Reshaping a minibinder against a DUF86 protein

A helical glycine, with no side chain to cover its backbone, stands out at this site on the target, a DUF86 domain-containing protein from Campylobacterales. Nothing here was measured: the structures were computed, and every statement about binding was inferred from them.

The target sequence: MSNSLLCDKLQDILEAIEIVQNRTVSILTPDKFTDSDDGLVLFDSILMRLQTIGETLKSIEKSDSVFFAKFADSDIEGAIKLRDIISHHYADINPAIVFDICKNHLDQLKSKIQTMLNEACR

The starting binder, 72 residues long: MTEREREELEEILAYFRELRENGELDGNEFMDYLLEKYDFSLTMIIFLLRIYQYMLDNNYDEAEEEMEEELQ

Predicted starting complex, target first:
């Protein structure tokens, strides 16, 4: 895979993370995901973005395995496994878990993606 | 897994067994309790989500075994 394709994929991941963060900045409790039709739509959109992040990371692992191995860690592996869970259990995912991921774990993932971008997109 | 995470998982497994023995184990209540009590890493959250999924499928023996194996 050329660096331009890898760079594009990493940029797509960063944009997806930023969309989730922006859409959840004002969400203060997990109940907001289930209290209204707007909350349910938001929840679905967040799940879709998290799934896409994992799919894109898995794609990079397959196409750019040497690059991927330099940065692979538990945060990256967790994001890929989260995609598998969403694909199989979409209707049953606990909103409190998604809320915790959005509020407490995306900054670390984002920082990792930015580091990968700096190497791949020069 | 860190030493702190290992200690946490030991506590979690003990509580899982207690609730299961007493007939009080509910997957949603269990996960809500854990998320309130602990400050988990992403890796631990994803592991625990897998445990939750075993419970939704009524595979409680497998959920327990996965936690035991992770502590090995």
């Amino acid at each position: 895979m050329s660096n331009s394709l890898l760079c594009d994929k990493l940029q797509d991941i960063l944009e997806a993370i930023e969309i989730v963060q922006n859409r959840t900045v004002s969400i203060l409790t997990p109940d907001k995901f289930t209290d209204s039709d707007d909350g349910l739509v938001l929840f679905d959109s967040i799940l879709m973005r998290l799934q896409t992040i994992g799919e894109t990371l898995k794609s990079i692992e397959k196409s750019d395995s040497v690059f991927f191995a330099k940065f692979a860690d538990s945060d990256i592996e967790g994001a890929i496994k989260l995609r598998d869970i969403i694909s199989h259990h979409y209707a049953d995912i606990n909103p409190a878990i998604v809320f915790d991921i959005c509020k407490n774990h995306l900054d670390q993932l984002k920082s990792k993606i930015q580091t990968m971008l700096n190497e791949a997109c020069r | 897994m860190t030493e702190r995470e290992r200690e946490e998982l030991e506590e979690i497994l003990a509580y899982f067994r207690e609730l299961r023995e007493n007939g009080e184990l509910d997957g949603n209540e269990f996960m809500d309790y854990l998320l309130e009590k602990y400050d988990f890493s992403l890796t631990m959250i994803i592991f625990l989500l897998r445990i939750y999924q075993y419970m939704l499928d009524n595979n409680y023996d497998e959920a327990e075994e996965e936690m035991e194996e992770e502590l090995q």

Each round made swaps in the reference, the best binder up to that point, and was compared with it. Residues numbered above 72 are always the target's. The starting binder had no reliable placement on the target.

Round 1. Within the binder's third helix, changing leucine 42 to isoleucine and tyrosine 52 to lysine decreased the predicted affinity. One swap moved a branch toward the backbone and the other traded a ring for a charge, but neither binder docked convincingly, so contacts offered no explanation.

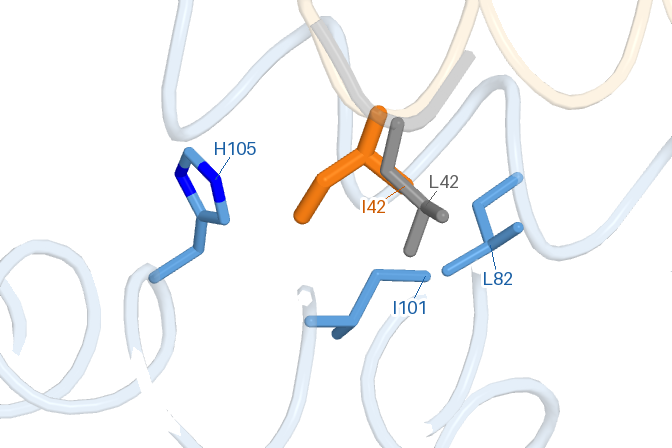
Leucine 42 to isoleucine by target Leu82, Ile101 and His105, with the old binder laid onto the new pose, the old side chain gray, the new one orange and target residues blue. Throughout, dashed lines are the polar contacts of just the one model drawn; the text follows the consensus of the predictions, so the two can differ.

Round 2. Upon swapping asparagine 28 to glutamine in the second helix and leucine 42 to isoleucine, the complex was predicted to form less readily. The placement stayed uncertain. Isoleucine suits a helix less well than leucine, but it was never tested alone.

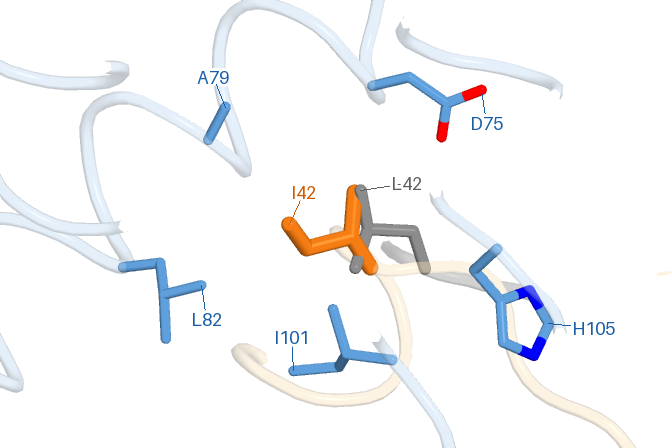
Leucine 42 to isoleucine near target Leu82, Ile101 and His105.

Round 3. With leucine 35 to threonine in the second helix and leucine 42 to methionine, the modelled association seemed to deteriorate. Threonine offered less hydrophobic surface and methionine more flexibility, though there was no trustworthy interface in which to judge either.

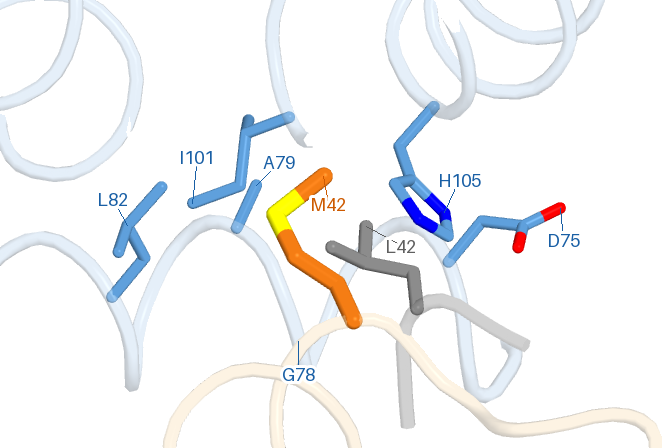
Leucine 42 to methionine near target Gly78, Leu82 and Ile101.

Round 4. Changing asparagine 28 to glutamine and aspartate 32 to threonine left the predicted affinity about the same. Both second-helix positions stayed polar, the docking stayed unresolved, and the starting binder remained the reference.

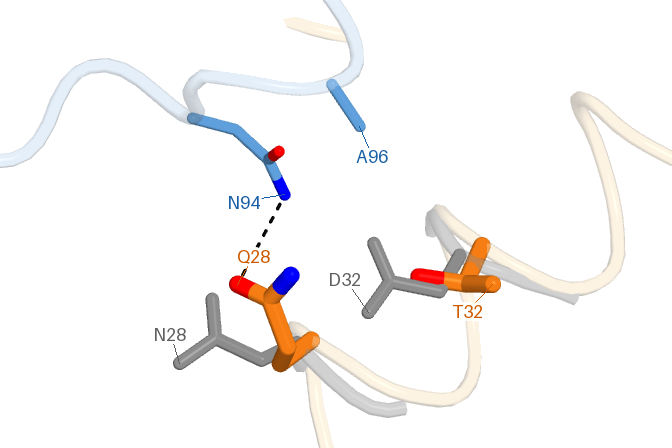
Asparagine 28 to glutamine and aspartate 32 to threonine near target Asn94 and Ala96.

Round 5. Upon swapping leucine 42 to methionine and tyrosine 52 to arginine, the modelled complex formed less readily. As in round 1, a positive charge replaced the binder's Tyr52 alongside a second change, and no dependable pose showed which mattered.

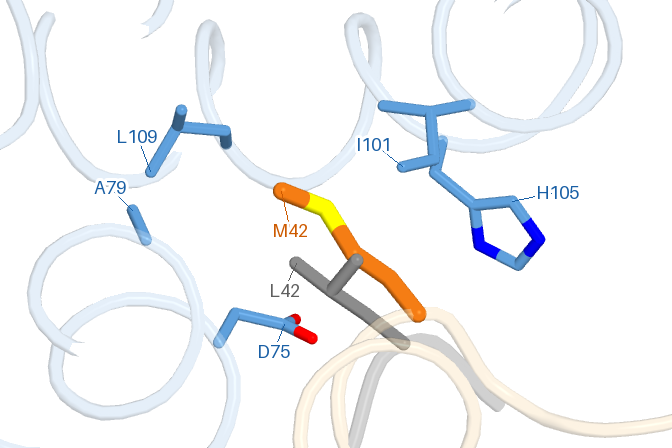
Leucine 42 to methionine near target Ala79, Ile101 and His105.

Round 6. With methionine 31 to phenylalanine and aspartate 32 to tyrosine, the predicted association seemed to weaken. Two neighboring rings added bulk to the second helix without settling the binder on the target.

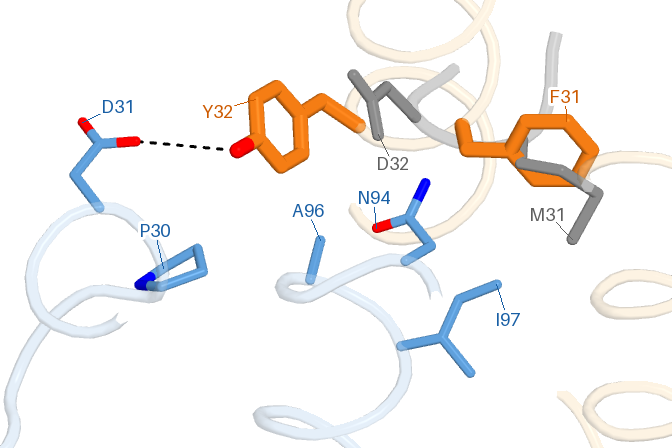
Methionine 31 to phenylalanine and aspartate 32 to tyrosine near target Asn94, Ala96 and Ile97.

Round 7. Within the third helix, changing leucine 49 to glutamate and glutamine 53 to alanine increased the predicted affinity, and a credible pose appeared. Glu49 lay against the target's Ile85, Ile93 and Ile97 and hydrogen-bonded to the backbone of Asn94, while Ala53 met Asp92. The hydrogen bond may have fixed the register, or the small alanine may have let the helix approach the target's loop. This became the reference.

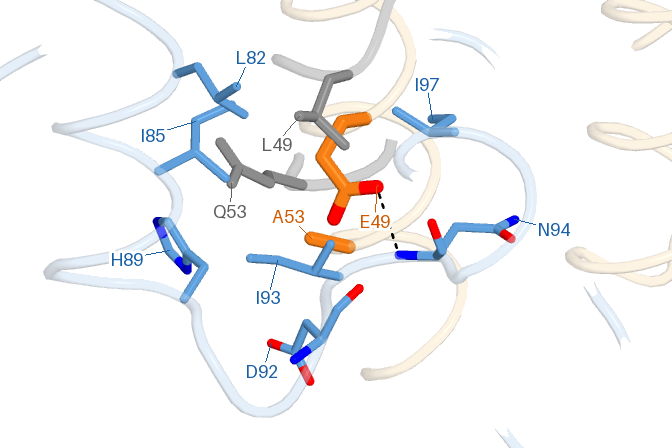
Leucine 49 to glutamate and glutamine 53 to alanine by target Ile85, Asp92, Asn94 and Ile97.

Round 8. Upon swapping methionine 31 to glutamine and tyrosine 52 to leucine, the complex was predicted to form less readily, and the pose became uncertain again. Met31 had rested on the target's Ile97 and Tyr52 on Asn94. A polar amide was probably a poor partner for isoleucine, and leucine may have covered the loop less well than a ring.

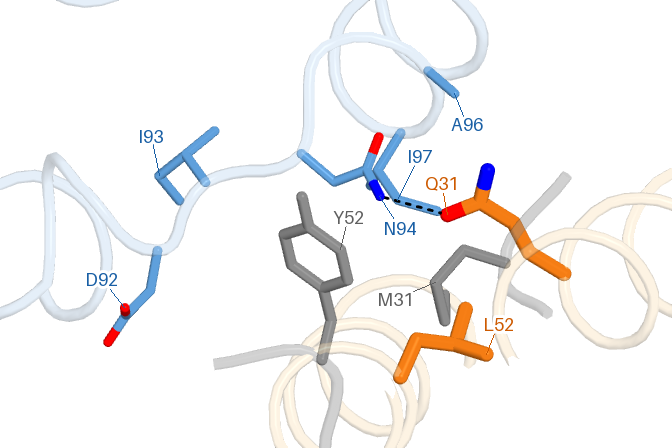
Methionine 31 to glutamine and tyrosine 52 to leucine near target Asn94 and Ile97.

Round 9. With leucine 42 to phenylalanine and aspartate 57 to asparagine, both in the third helix, the modelled association deteriorated sharply and lost its defined pose. Leu42 had touched the target's Gly78 and Ile101, and Asp57 had sat near the like-charged Asp92. Removing that repulsion might have been expected to help, so the contacts did not explain the result.

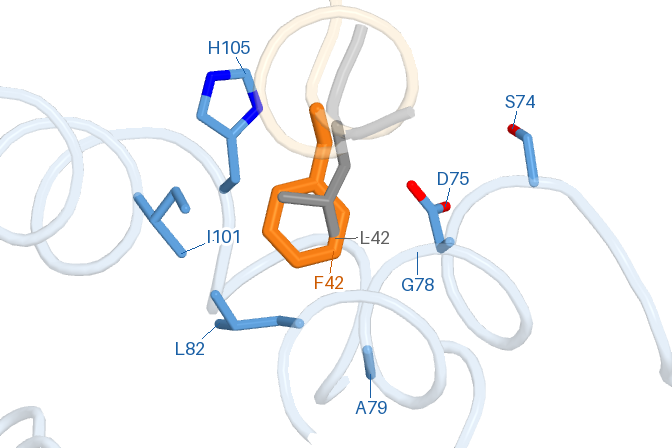
Leucine 42 to phenylalanine near target Gly78, Ile101 and His105.

Round 10. Changing leucine 42 to valine and isoleucine 46 to leucine decreased the predicted affinity. Leu46 kept the contacts with the target's Lys81, Leu82 and Ile85 and added Gly78. Val42 held Gly78 and met His105 but lost Ile101, as did the binder's Ile45. Uncovering that hydrophobic side chain was a plausible cost.

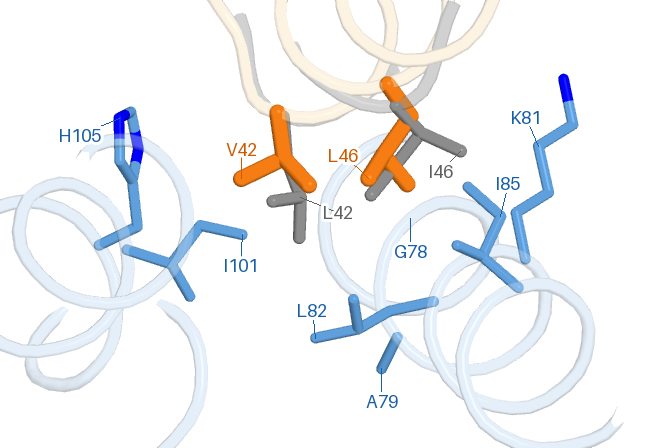
Leucine 42 to valine and isoleucine 46 to leucine by target Gly78, Leu82 and Ile101.

Round 11. Upon swapping leucine 42 to phenylalanine and arginine 50 to leucine, the modelled complex formed far more readily, giving a new reference. Phe42 kept the target's Gly78 and Ile101 and spread onto Asp75, Ala79, Leu82 and His105, the small glycine and alanine presumably leaving room for a ring. Both Phe42, through a backbone bond, and the binder's Thr43 hydrogen-bonded to Ser74. Arg50 had made no lasting contact, whereas Leu50 covered Ile85. Given round 9, phenylalanine's effect evidently depended on what accompanied it.

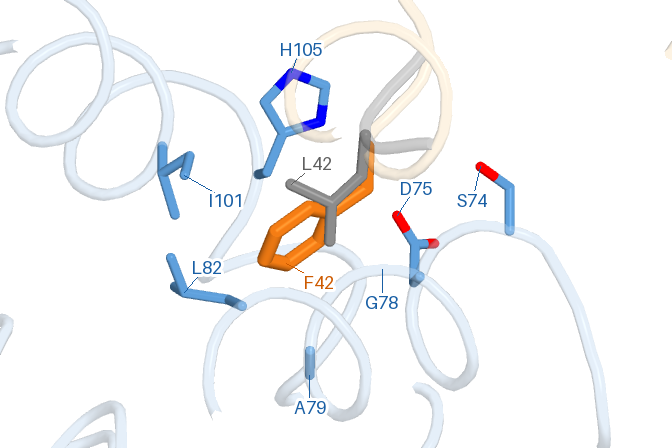
Leucine 42 to phenylalanine among target Ser74, Gly78, Ala79, Leu82, Ile101 and His105.

Round 12. With aspartate 32 to glutamate and isoleucine 46 to glutamine, the predicted association deteriorated badly, leaving no reliable pose. Asp32 had only grazed the target's Ala96, but Ile46 had lain across Gly78, Lys81 and Leu82. Putting an amide on that largely nonpolar surface was the likelier cause.

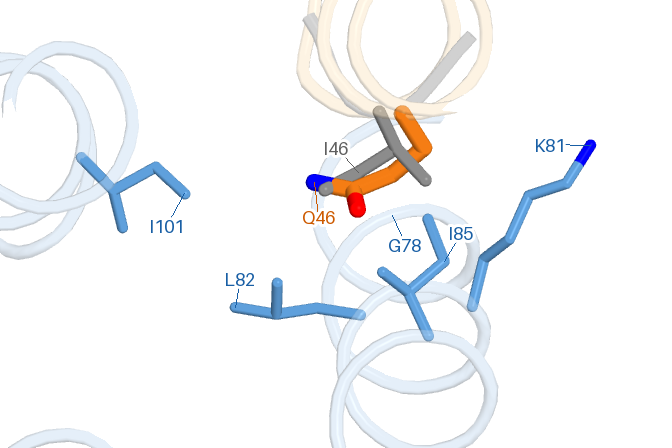
Isoleucine 46 to glutamine near target Gly78, Lys81 and Leu82.

Round 13. Changing leucine 35 to asparagine and glutamate 49 to lysine greatly decreased the predicted affinity, and the docking fell apart. Leu35 had covered the target's Ala96, Ile97 and Asp100, while Glu49 had touched Ile93 and Ile97 and bonded to the Asn94 backbone. Lysine cannot accept that hydrogen bond and asparagine supplies little hydrophobic cover, so either could have hurt.

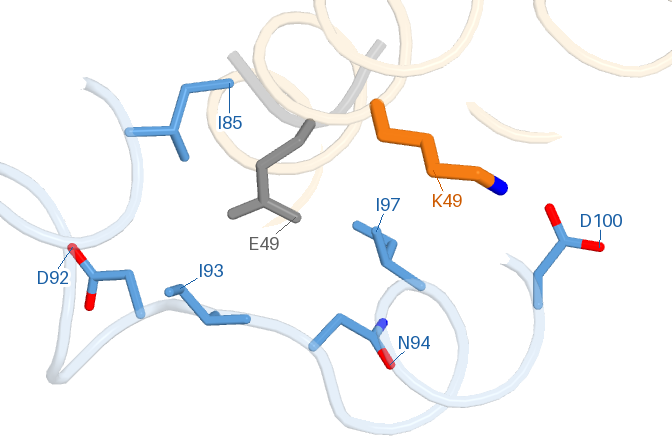
Glutamate 49 to lysine near target Ile93, Asn94 and Ile97.

Round 14. Upon swapping isoleucine 45 to leucine and glutamate 49 to leucine, the complex was predicted to form more readily, and both were kept. Leu45 held the target's Ile97 and Ile101, exchanging His105 for Asp100. The restored Leu49 gave up the hydrogen bond and Ile93 but lay on Ile85, Asn94 and Ile97. The binder's Tyr52 gained Asp92 and Ile93, and Ala53 reached His89, while the backbone bonds to Ser74 disappeared. Glutamate was thus dispensable here, and nonpolar packing among the isoleucines may have been worth more.

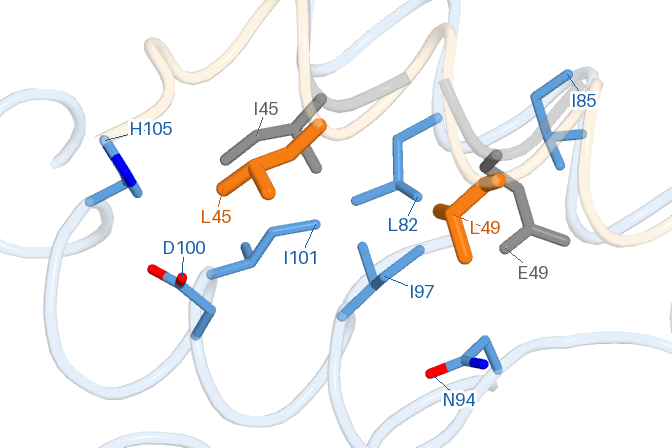
Isoleucine 45 to leucine and glutamate 49 to leucine by target Ile85, Ile97 and Ile101.

Round 15. With threonine 43 to aspartate and leucine 56 to valine, the modelled association seemed to improve, and this binder became the reference. Thr43 had brushed the target's Ser74, and Asp43 also brushed Gly78 and Lys81, whose positive charge may have favored it. Val56 touched Asp92 as leucine had, and the binder's Met31 gained Asn94. These small shifts explained little.

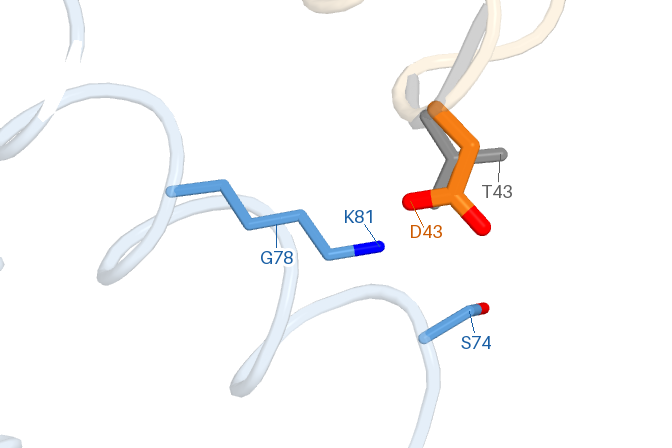
Threonine 43 to aspartate by target Ser74, Gly78 and Lys81.

Round 16. Changing aspartate 43 to leucine and isoleucine 46 to tyrosine decreased the predicted affinity. Leu43 made fuller contact with the target's Ser74, Glu77, Gly78 and Lys81, but that is a mostly polar edge. Tyr46 kept Lys81 and reached Ile85 while leaving Gly78 and Leu82, and the binder's Leu50 lost His89. The ring was perhaps too large for isoleucine's seat.

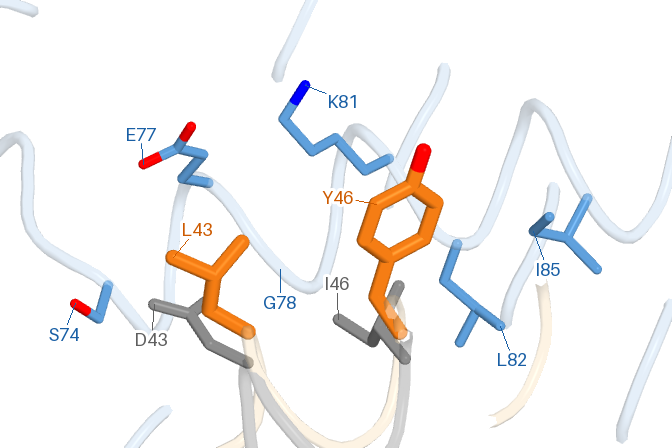
Aspartate 43 to leucine and isoleucine 46 to tyrosine by target Glu77, Lys81, Leu82 and Ile85.

Round 17. Upon swapping phenylalanine 42 to leucine and alanine 53 to valine, the modelled complex formed about as readily, so the reference stood. Leu42 kept the target's Gly78, Ile101 and His105 but released Asp75, Ala79 and Leu82. Val53 added Asp92 to His89. Elsewhere the binder's Leu35 and Leu45 gained contacts and Leu50 lost its own, so gains and losses may have cancelled.

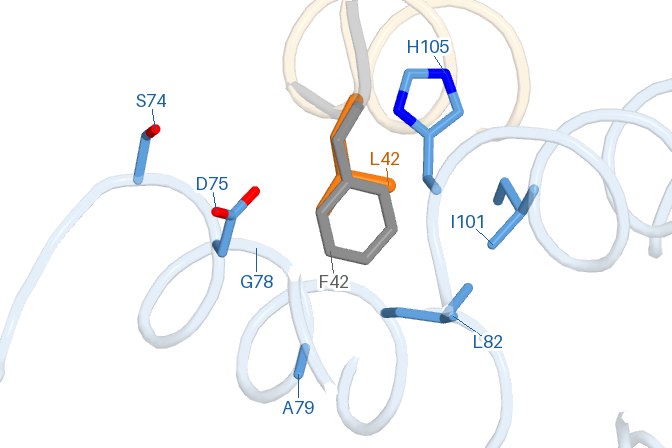
Phenylalanine 42 to leucine by target Gly78, Ala79, Leu82, Ile101 and His105.

The best design was the round 15 binder, with a confidently modelled interface and far better predicted binding than the start. It carried Phe42, Asp43, Leu45, Leu50, Ala53 and Val56, with position 49 back at leucine.

Its sequence: MTEREREELEEILAYFRELRENGELDGNEFMDYLLEKYDFSFDMLIFLLLIYAYMVDNNYDEAEEEMEEELQ

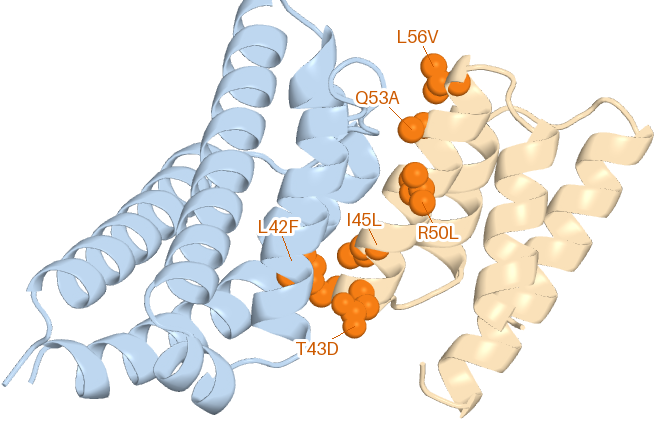
The final complex, with the target pale blue, the binder pale orange and side chains that differ from the start as orange spheres.

For this target, the predictions favored a hydrophobic face on the binder's third helix. They favored phenylalanine, or possibly leucine, at 42 over the target's Gly78 and Ile101, and isoleucine at 46 against Leu82. Leucines at 45, 49 and 50 covered Ile101, Ile97 and Ile85. Along the target's His89 to Asn94 loop, the favored side chains were tyrosine at 52 and small nonpolar ones at 53 and 56. The binder's Met31 and Leu35 completed the cover of Ile97, and aspartate suited the rim at 43.

The predictions went against designs with polar residues at 31, 35 or 46, lysine at 49, tyrosine at 46, valine at 42, or a replacement for Tyr52. Because every swap came paired with another, these preferences remain inferences about the individual positions.